# Designing a minibinder against an Ig-fold domain from *Actinoplanes consettensis*

The target was the exo-beta-D-glucosaminidase Ig-fold domain-containing protein from *Actinoplanes consettensis*, in a stretch that may be one domain of the full protein. The binder was a 94-residue helical minibinder.

Target sequence: MPRTRLTVSFDASSVATVTNRGSVVAPLVRLALRDGKGNRVLPATYDDNYFWLLPDESRKVAFTWPKRLGRPRGLTVTAEAYNS

Starting binder sequence: GIYELSDSERPIFQFNALKKFVKKGFDESKFDSKEEIKEAFKSINFQPEDFVDPKTGKPLPLNKKEIDEHIEEFLESKSLSSLKRQIRLFKAAL

Folding the sequences together gives this model.
């Protein structure tokens, strides 16, 4: 299966926008919320995950995490497709 | 206990389940409920050899019972329209 490339933006509203920048479909896109060291933030809740993106398609995904963590510095979102 | 798929293994499992399903040639436009999709999946004899991790070349460590449970989890996690879309898009990508 040809490879594709995803881009992710993640903003102060806790919403990630993932976009398929390639020319082929991106199957089963997996998002992960990470701290400044790259470690998974757990537990975390996603309103969608493991979805498919057509070329140039974007999807917005909201994240939640335990309020006792506050908003750690350096929060990022990573995205990987089956073919990325 | 029952083997749980990691976050990286789950896409491998779902991709290969869809792959075998699509190869059976079902017309997804004719499914009117998730129960019909579930029955179609039940007609497929999934085997551990269907779920090879492309990075290791080895099957995921699942027995037949665990495969059946993860198929059910996959189907329950998605809406009818999402499942039909994934089937349609998989066919187009082949």
């Amino acid at each position: 299966m040809p490879r594709t490339r995803l881009t992710v933006s993640f903003d102060a509203s806790s919403v990630a926008t993932v976009t398929n920048r390639g020319s082929v479909v991106a199957p089963l896109v997996r998002l992960a919320l990470r701290d400044g060291k790259g470690n998974r933030v757990l537990p975390a809740t996603y309103d969608d995950n493991y979805f498919w993106l057509l070329p140039d398609e974007s999807r917005k995904v909201a994240f939640t995490w335990p309020k006792r963590l506050g908003r750690p510095r350096g929060l990022t979102v990573t995205a990987e497709a089956y073919n990325s | 206990g029952i083997y749980e798929l990691s976050d990286s293994e789950r896409p491998i499992f779902q991709f290969n389940a869809l792959k075998k399903f699509v190869k059976k040639g079902f017309d997804e436009s004719k499914f009117d409920s998730k129960e019909e999709i579930k029955e179609a999946f039940k007609s497929i004899n999934f085997q551990p050899e269907d779920f090879v991790d492309p990075k290791t070349g080895k099957p995921l460590p699942l027995n037949k019972k665990e495969i059946d449970e993860h198929i059910e989890e996959f189907l329950e996690s998605k809406s009818l329209s999402s499942l039909k879309r994934q089937i349609r898009l998989f066919k187009a990508a082949l």

Every structure and every outcome on this page was computed; nothing was measured in a laboratory, so whether any of these designs really binds is unknown.

In the starting model, the binder used two helices and a loop. Helix 1 ran past the target's Arg30 and Arg40 at its Asp7 end. Further along, Arg10 and Pro11 lay against the target's Tyr50, while Pro11, Gln14 and Phe15 covered Leu28. Phe15 also touched the target's Met1 and Tyr82. In helix 4, Gln86, Leu89 and Phe90 gathered around the target's Trp52, and Arg85 formed a salt bridge with Glu57. Between them, the side chain of Lys78, in the loop before helix 4, hydrogen-bonded to the target's backbone at Asn49 and Tyr50.

Each step below changed one or more binder residues in the best design so far, called the baseline. Mutations were carried forward only when the new design was predicted to bind better than the baseline.

## The middle of helix 1

Step 1 was R10H + F15V. The pair was predicted to bind worse, so the starting design remained the baseline. Arg10 had rested on the target's Tyr50, and Phe15 had covered Met1, Leu28 and Tyr82. With both changed, the model no longer placed the binder dependably. Valine is much smaller than phenylalanine and probably covered less of that hydrophobic patch, but the two mutations were not separated.

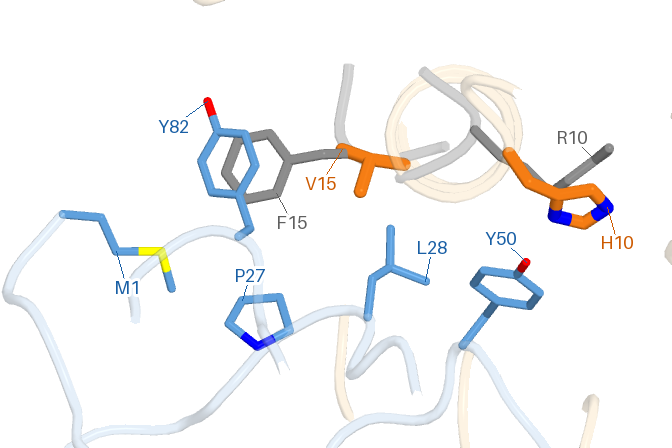
R10H + F15V near the target's Met1, Pro27, Leu28, Tyr50 and Tyr82, with the old side chains in gray, the new ones in orange and the target's residues in blue. Only one of the repeated predictions is pictured each time, with dashes for its possible hydrogen bonds; only those that persist from model to model count as bonds in the text.

Step 2 was L18A, on its own. The modelled interaction got weaker, and the baseline stayed as it was. Leu18 had made only a light contact with the target's Trp52, and the alanine version had no reliable placement. Alanine's smaller side chain offers less hydrophobic surface, which may have mattered, though so slight a contact explains little by itself.

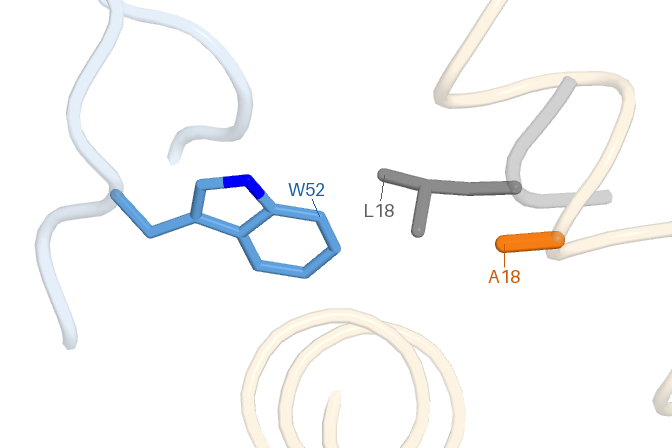
L18A beside the target's Trp52.

Step 3 was P11I + L18F. This design was predicted to bind better and became the new baseline. Pro11 had touched the target's Leu28 and Tyr50; Ile11 kept both and added Arg30, Glu80, Ala81 and Tyr82. Phe18 made no steady contact. Nearby, Asp7 exchanged a backbone hydrogen bond to Arg30 for a salt bridge with it, and Ser8 gained a hydrogen bond to Glu80. Some bonds from Lys78 and Gln86 were lost. The broader contact of isoleucine, a larger hydrophobic side chain, is a plausible reason, but L18F came with it.

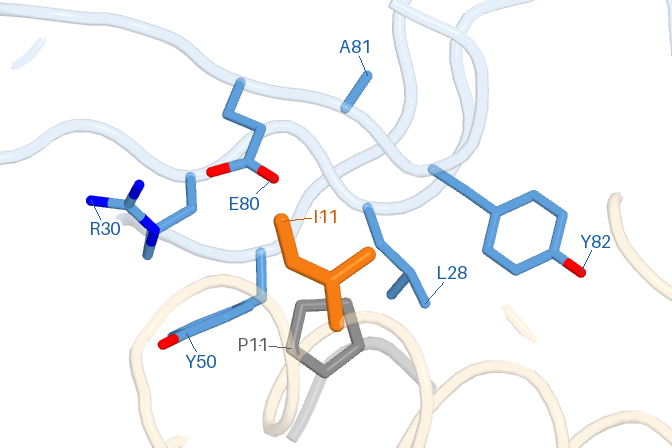
P11I with the target's Leu28, Arg30, Tyr50, Glu80, Ala81 and Tyr82.

## Asp7 and Phe15 on helix 1

Step 4 was D7K + I12V + F15V. It was predicted to bind far worse, and the baseline was kept. Asp7 had formed salt bridges with the target's Arg30 and Arg40, Ile12 had brushed Tyr82, and Phe15 had covered Met1, Pro27, Leu28 and Tyr82. None of the replacements had a trustworthy position. Lysine put a positive charge where the target is already positive, which likely contributed, although three mutations came together.

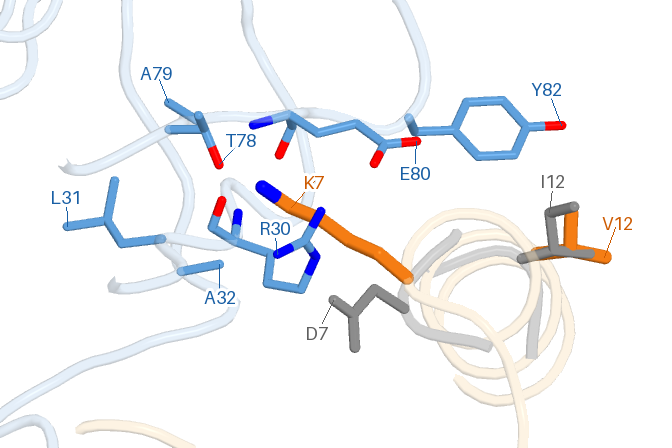
D7K + I12V laid onto the earlier design's pose, with the target's Arg30, Leu31, Ala32, Thr78, Ala79, Glu80 and Tyr82.

Step 5 was D7E + F15H + Q86S. The modelled interaction got much weaker, leaving the baseline unchanged. Glu7 preserved the negative charge facing the arginines. His15 replaced the phenylalanine over Leu28 and Tyr82, and Ser86 replaced a glutamine that had lain on Trp52 and hydrogen-bonded to the backbone of Tyr50. The model lost a dependable pose. Histidine is more polar than phenylalanine and may have suited the hydrophobic patch less well, but no single mutation can be blamed.

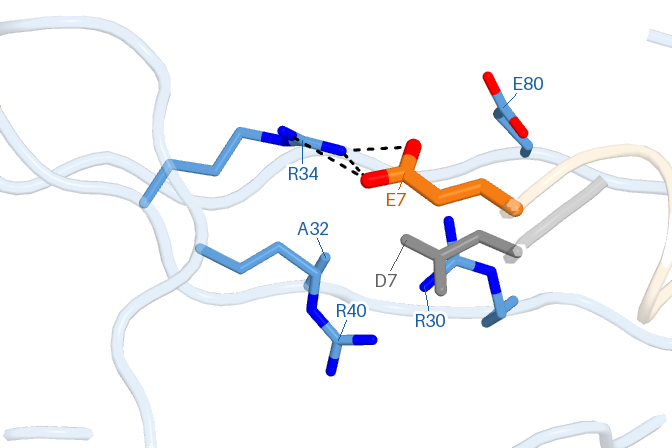
D7E near the target's Arg30, Ala32, Arg34, Arg40 and Glu80.

## Across helix 1 and helix 4

Step 6 was Q14A + F15H + Q86E. This version was predicted to bind worse and was not carried forward. Here the new contacts could be seen. Ala14 kept Tyr50 but lost Leu28, and His15 kept Leu28 and Tyr82 but lost Met1 and Pro27. Glu86 stayed on Trp52, reached Phe51 and hydrogen-bonded to the backbone of Trp52. Elsewhere, Asp7 lost its salt bridge with Arg40 and Ser8 its bond to Glu80. The reduced cover from the smaller side chains on helix 1 may have outweighed the gains at position 86.

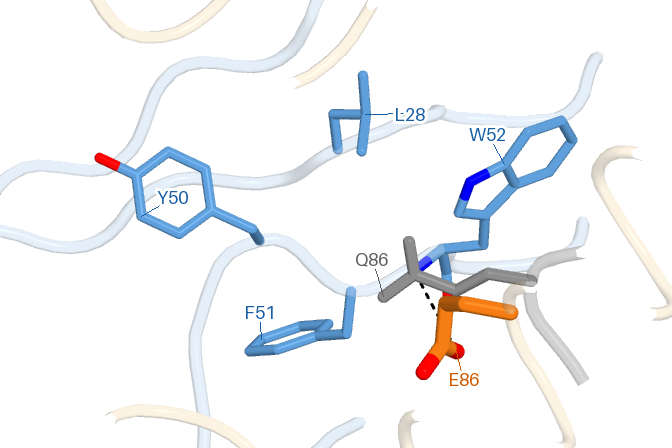
Q86E with the target's Leu28, Tyr50, Phe51 and Trp52.

Step 7 was I12L + Q86N + L89K. Again the prediction was for worse binding, and the baseline held. Leu12 made the same faint contact with Tyr82 as before. Asn86 hydrogen-bonded to Trp52 but gave up the bond to Tyr50's backbone, and Lys89 still lay on Trp52. Contacts from Arg10 to Tyr50, Gln14 to Leu28 and Lys78 to Tyr50's backbone disappeared. Lysine's charge may be less comfortable than leucine in this hydrophobic setting, though the mutations were not tested apart.

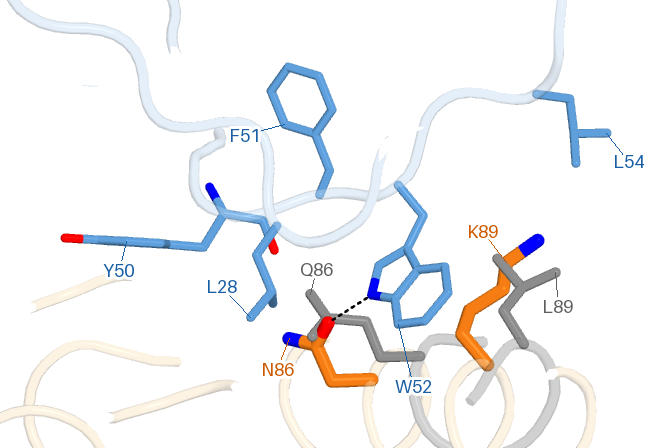
Q86N + L89K around the target's Leu28, Tyr50, Phe51, Trp52 and Leu54.

Step 8 was R10D + F90E. The design was predicted to bind far worse, so neither mutation was kept. Arg10 had sat on the target's Tyr50, and Phe90 on Leu28 and Trp52; afterwards neither position could be placed with confidence. A negative charge in place of phenylalanine probably fitted poorly against those hydrophobic residues, but R10D may also have contributed.

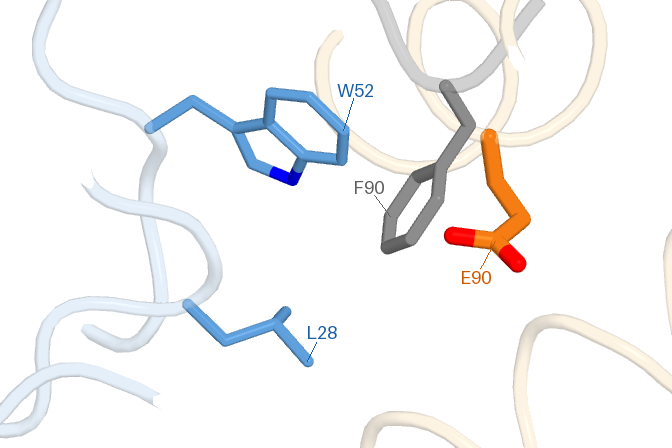
F90E facing the target's Leu28 and Trp52.

## Helix 4 around Trp52 and Glu57

Step 9 was R85Y + L89A + F90Y. The modelled interaction became far weaker, and the baseline went on unchanged. Arg85 had paired with the target's Glu57 and hydrogen-bonded to the backbone of Trp52, while Leu89 and Phe90 had covered Trp52. No confident arrangement replaced these contacts. Tyrosine at 85 cannot supply the positive charge that Glu57 had been paired with, which is one likely cost among three simultaneous changes.

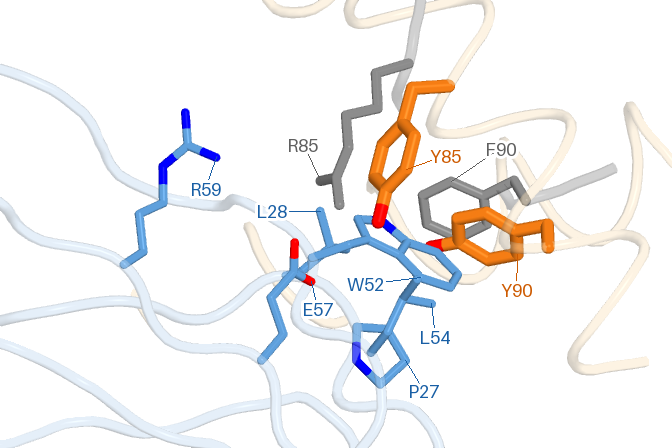
R85Y + F90Y near the target's Pro27, Leu28, Trp52, Leu54, Glu57 and Arg59.

## Ser8 beside Glu80

Step 10 was S8L alone. It was predicted to bind far worse, and Ser8 was retained. The serine had hydrogen-bonded to the target's Glu80; the leucine design lacked a reliable pose. Leucine's side chain cannot form a hydrogen bond, and a hydrophobic group beside an acid is a likely mismatch. Because nothing else changed, the predicted loss belongs to this mutation.

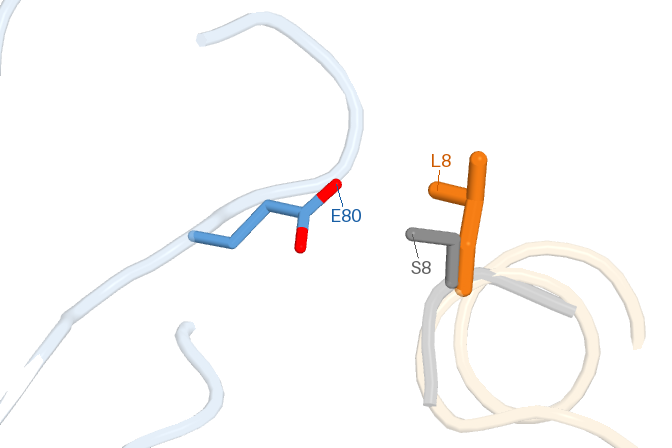
S8L beside the target's Glu80.

## Arg85, Leu89 and Phe90 on helix 4

Step 11 was R85F, also alone. The prediction fell sharply, to far worse binding, and Arg85 stayed in the baseline. The arginine's salt bridge with Glu57 and its hydrogen bond to Trp52's backbone had no confident substitute. Phenylalanine carries no charge to pair with the acid, which probably explains much of the drop. Here the effect of position 85 was isolated.

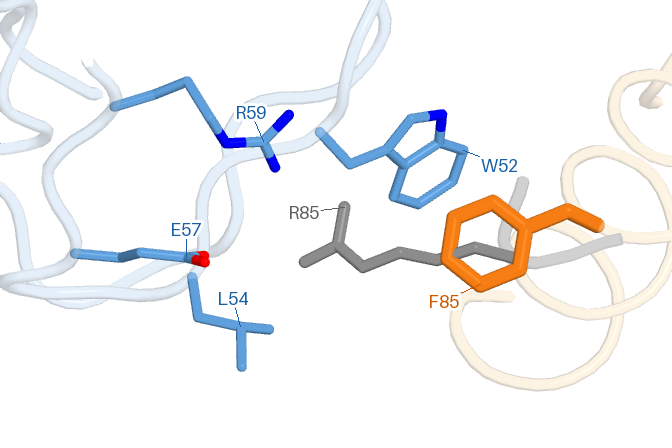
R85F with the target's Trp52, Leu54, Glu57 and Arg59.

Step 12 was L89A + F90W. This pair was predicted to bind far worse and was left out of the baseline. Leu89 had covered Trp52, and Phe90 had touched both Leu28 and Trp52; the altered helix had no dependable placement. Alanine's small side chain may have left Trp52 less covered, but the larger tryptophan next to it could equally have been at fault.

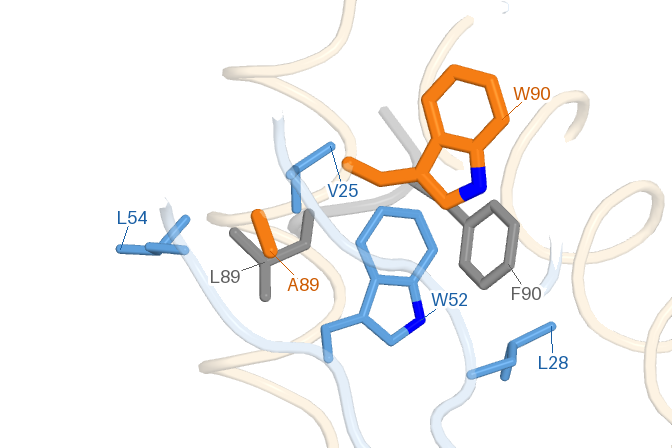
L89A + F90W near the target's Val25, Leu28, Trp52 and Leu54.

Step 13 was F90M by itself. The design was predicted to bind better, and Met90 entered the baseline. Phe90 had touched both Leu28 and Trp52, whereas Met90 kept only Trp52. The contacts alone therefore do not explain the improvement. They show only that a hydrophobic, non-aromatic side chain was accepted here.

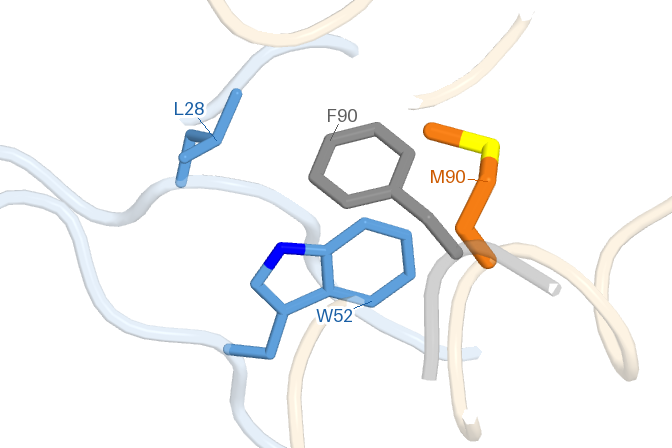
F90M with the target's Leu28 and Trp52.

## The start of helix 1 and the loop before helix 4

Step 14 was D7E + S77Q + K78M. The modelled interaction got much weaker, and the baseline was unaltered. Asp7 had held Arg30 and Arg40, Ser77 had no steady contact, and Lys78 had hydrogen-bonded to Tyr50's backbone. None of the new residues was placed confidently. Glutamate kept the acid's charge, and the old contacts do not show which of the three mutations did the damage.

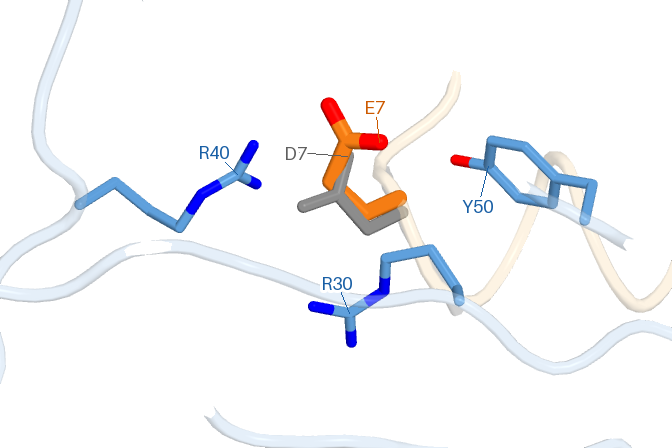
D7E laid onto the earlier design's pose, with the target's Arg30, Arg40 and Tyr50.

Step 15 was D7E + S8R + F74I. It was predicted to bind better, and all three mutations joined the baseline. Glu7 stayed against Arg30 and formed salt bridges with Arg34 and Arg40, though it also sat near the like-charged Glu80. Arg8 lost the serine's hydrogen bond and only lightly touched Glu80. Neither Phe74 nor Ile74 had a steady contact, and Gln86 lost its bond to Tyr50's backbone. The acid among several arginines is a reasonable explanation, but the gain cannot be assigned to D7E alone.

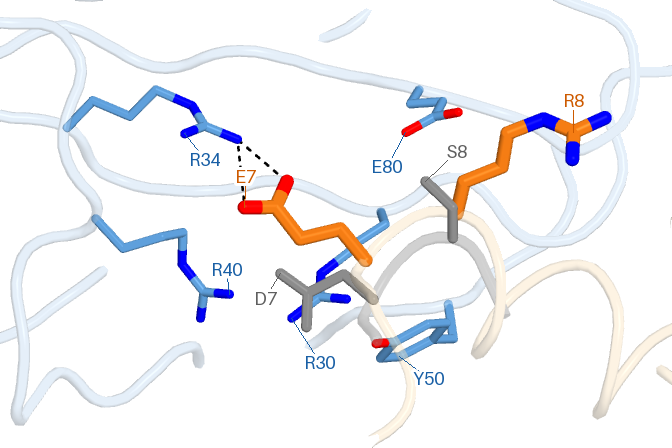
D7E + S8R among the target's Arg30, Arg34, Arg40, Tyr50 and Glu80.

## Phe15 and the loop facing Tyr50

Step 16 was F15H + D27A. The prediction was far worse binding, so Phe15 and Asp27 remained. Phe15 had covered Met1, Pro27, Leu28 and Tyr82, while Asp27 had no steady contact with the target. The changed design had no reliable pose. Histidine is smaller and more polar than phenylalanine, so it was probably a poorer cover for this patch, although D27A was not tested separately.

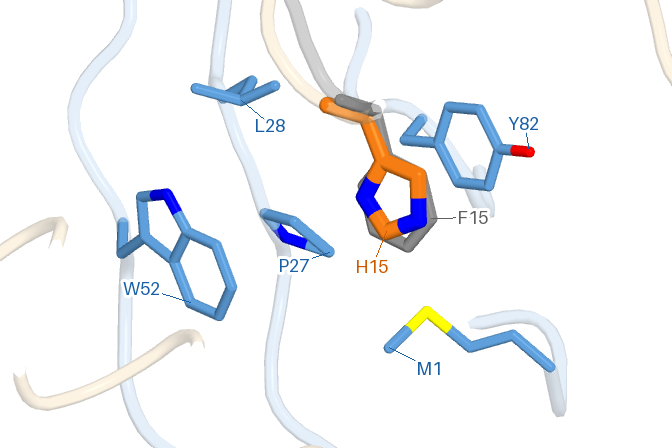
F15H near the target's Met1, Pro27, Leu28, Trp52 and Tyr82.

Step 17 was Q14M + K78M + Q86S. This combination was predicted to bind better and replaced the baseline. Met78 gave up the lysine's hydrogen bond to Tyr50's backbone but lay against Tyr50 itself. Met14 and Ser86 made only light contacts. Around them, Phe18 reached Leu28, Ile74 reached Tyr50, and the backbone of Ser79 hydrogen-bonded to Asp48. Ile11 lost Leu28 and Tyr50. The added hydrophobic contact around Tyr50 may have helped, but the three mutations share the credit.

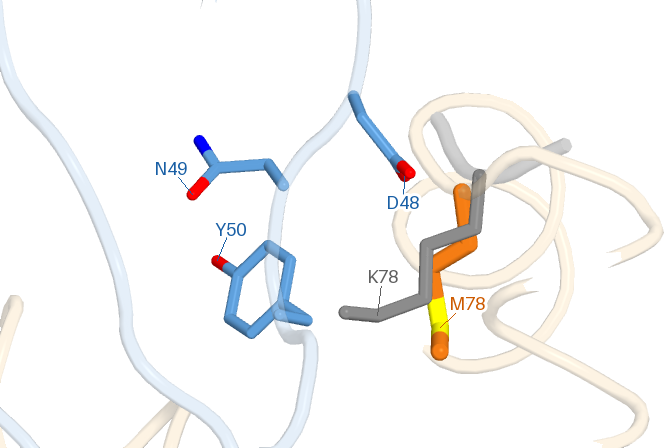
K78M near the target's Asp48, Asn49 and Tyr50, with the old binder laid onto the new pose.

## The final design

The design from step 17 was the best overall and was predicted to bind far better than the starting design. It combined P11I + L18F + F90M + D7E + S8R + F74I + Q14M + K78M + Q86S. In its final model, Arg8 formed a salt bridge with the target's Glu80 and hydrogen-bonded to the backbone of Ala81 and Tyr82.

Final binder sequence: GIYELSERERIIFMFNAFKKFVKKGFDESKFDSKEEIKEAFKSINFQPEDFVDPKTGKPLPLNKKEIDEHIEEILESMSLSSLKRSIRLMKAAL

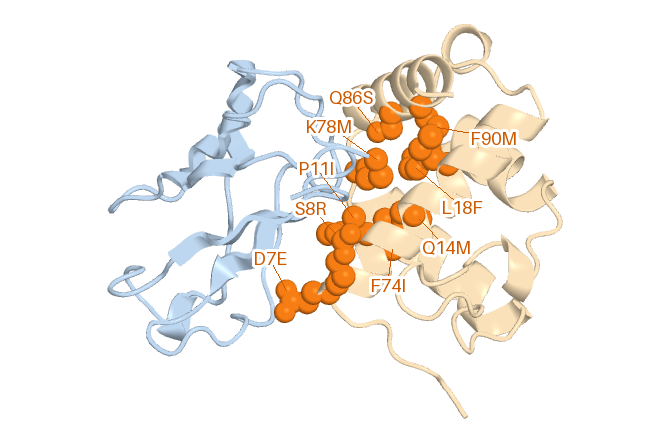
The whole final complex, with the target in pale blue, the binder in pale orange and the side chains that differ from the start as orange spheres.

## What this target wants from a binder

The predictions favored an acid at position 7, facing the target's Arg30, Arg34 and Arg40. Both aspartate and glutamate appeared in baselines, but glutamate also appeared in failed combinations, so the charge alone was not enough. Lysine there is best avoided, with the caution that it was tested only alongside other mutations. At position 8, beside Glu80, the predictions favored serine or arginine over leucine; the leucine result came from a single mutation.

The patch formed by Met1, Pro27, Leu28 and Tyr82 appeared to want a large hydrophobic side chain at position 15. Every step that replaced Phe15 with valine or histidine was predicted to be worse, though always with other changes present. Isoleucine at 11 and phenylalanine at 18 were favored as a pair, while alanine at 18 was disfavored on its own.

On helix 4, Arg85 was the clearest requirement, pairing with Glu57; losing it to phenylalanine alone was costly. Leu89 remained the favored cover for Trp52 and Leu54, while alanine and lysine appeared only in losing combinations. At position 90, methionine improved on phenylalanine by itself, and glutamate, tyrosine and tryptophan fared badly in combinations.

Near Tyr50, methionine at 78 was favored in one combination and failed in another, so its value seemed to depend on its surroundings. Serine at 86 carried the same doubt. Overall, the predictions favored matching charges at the two ends of this site, keeping hydrophobic cover between them, and testing promising mutations singly before trusting them.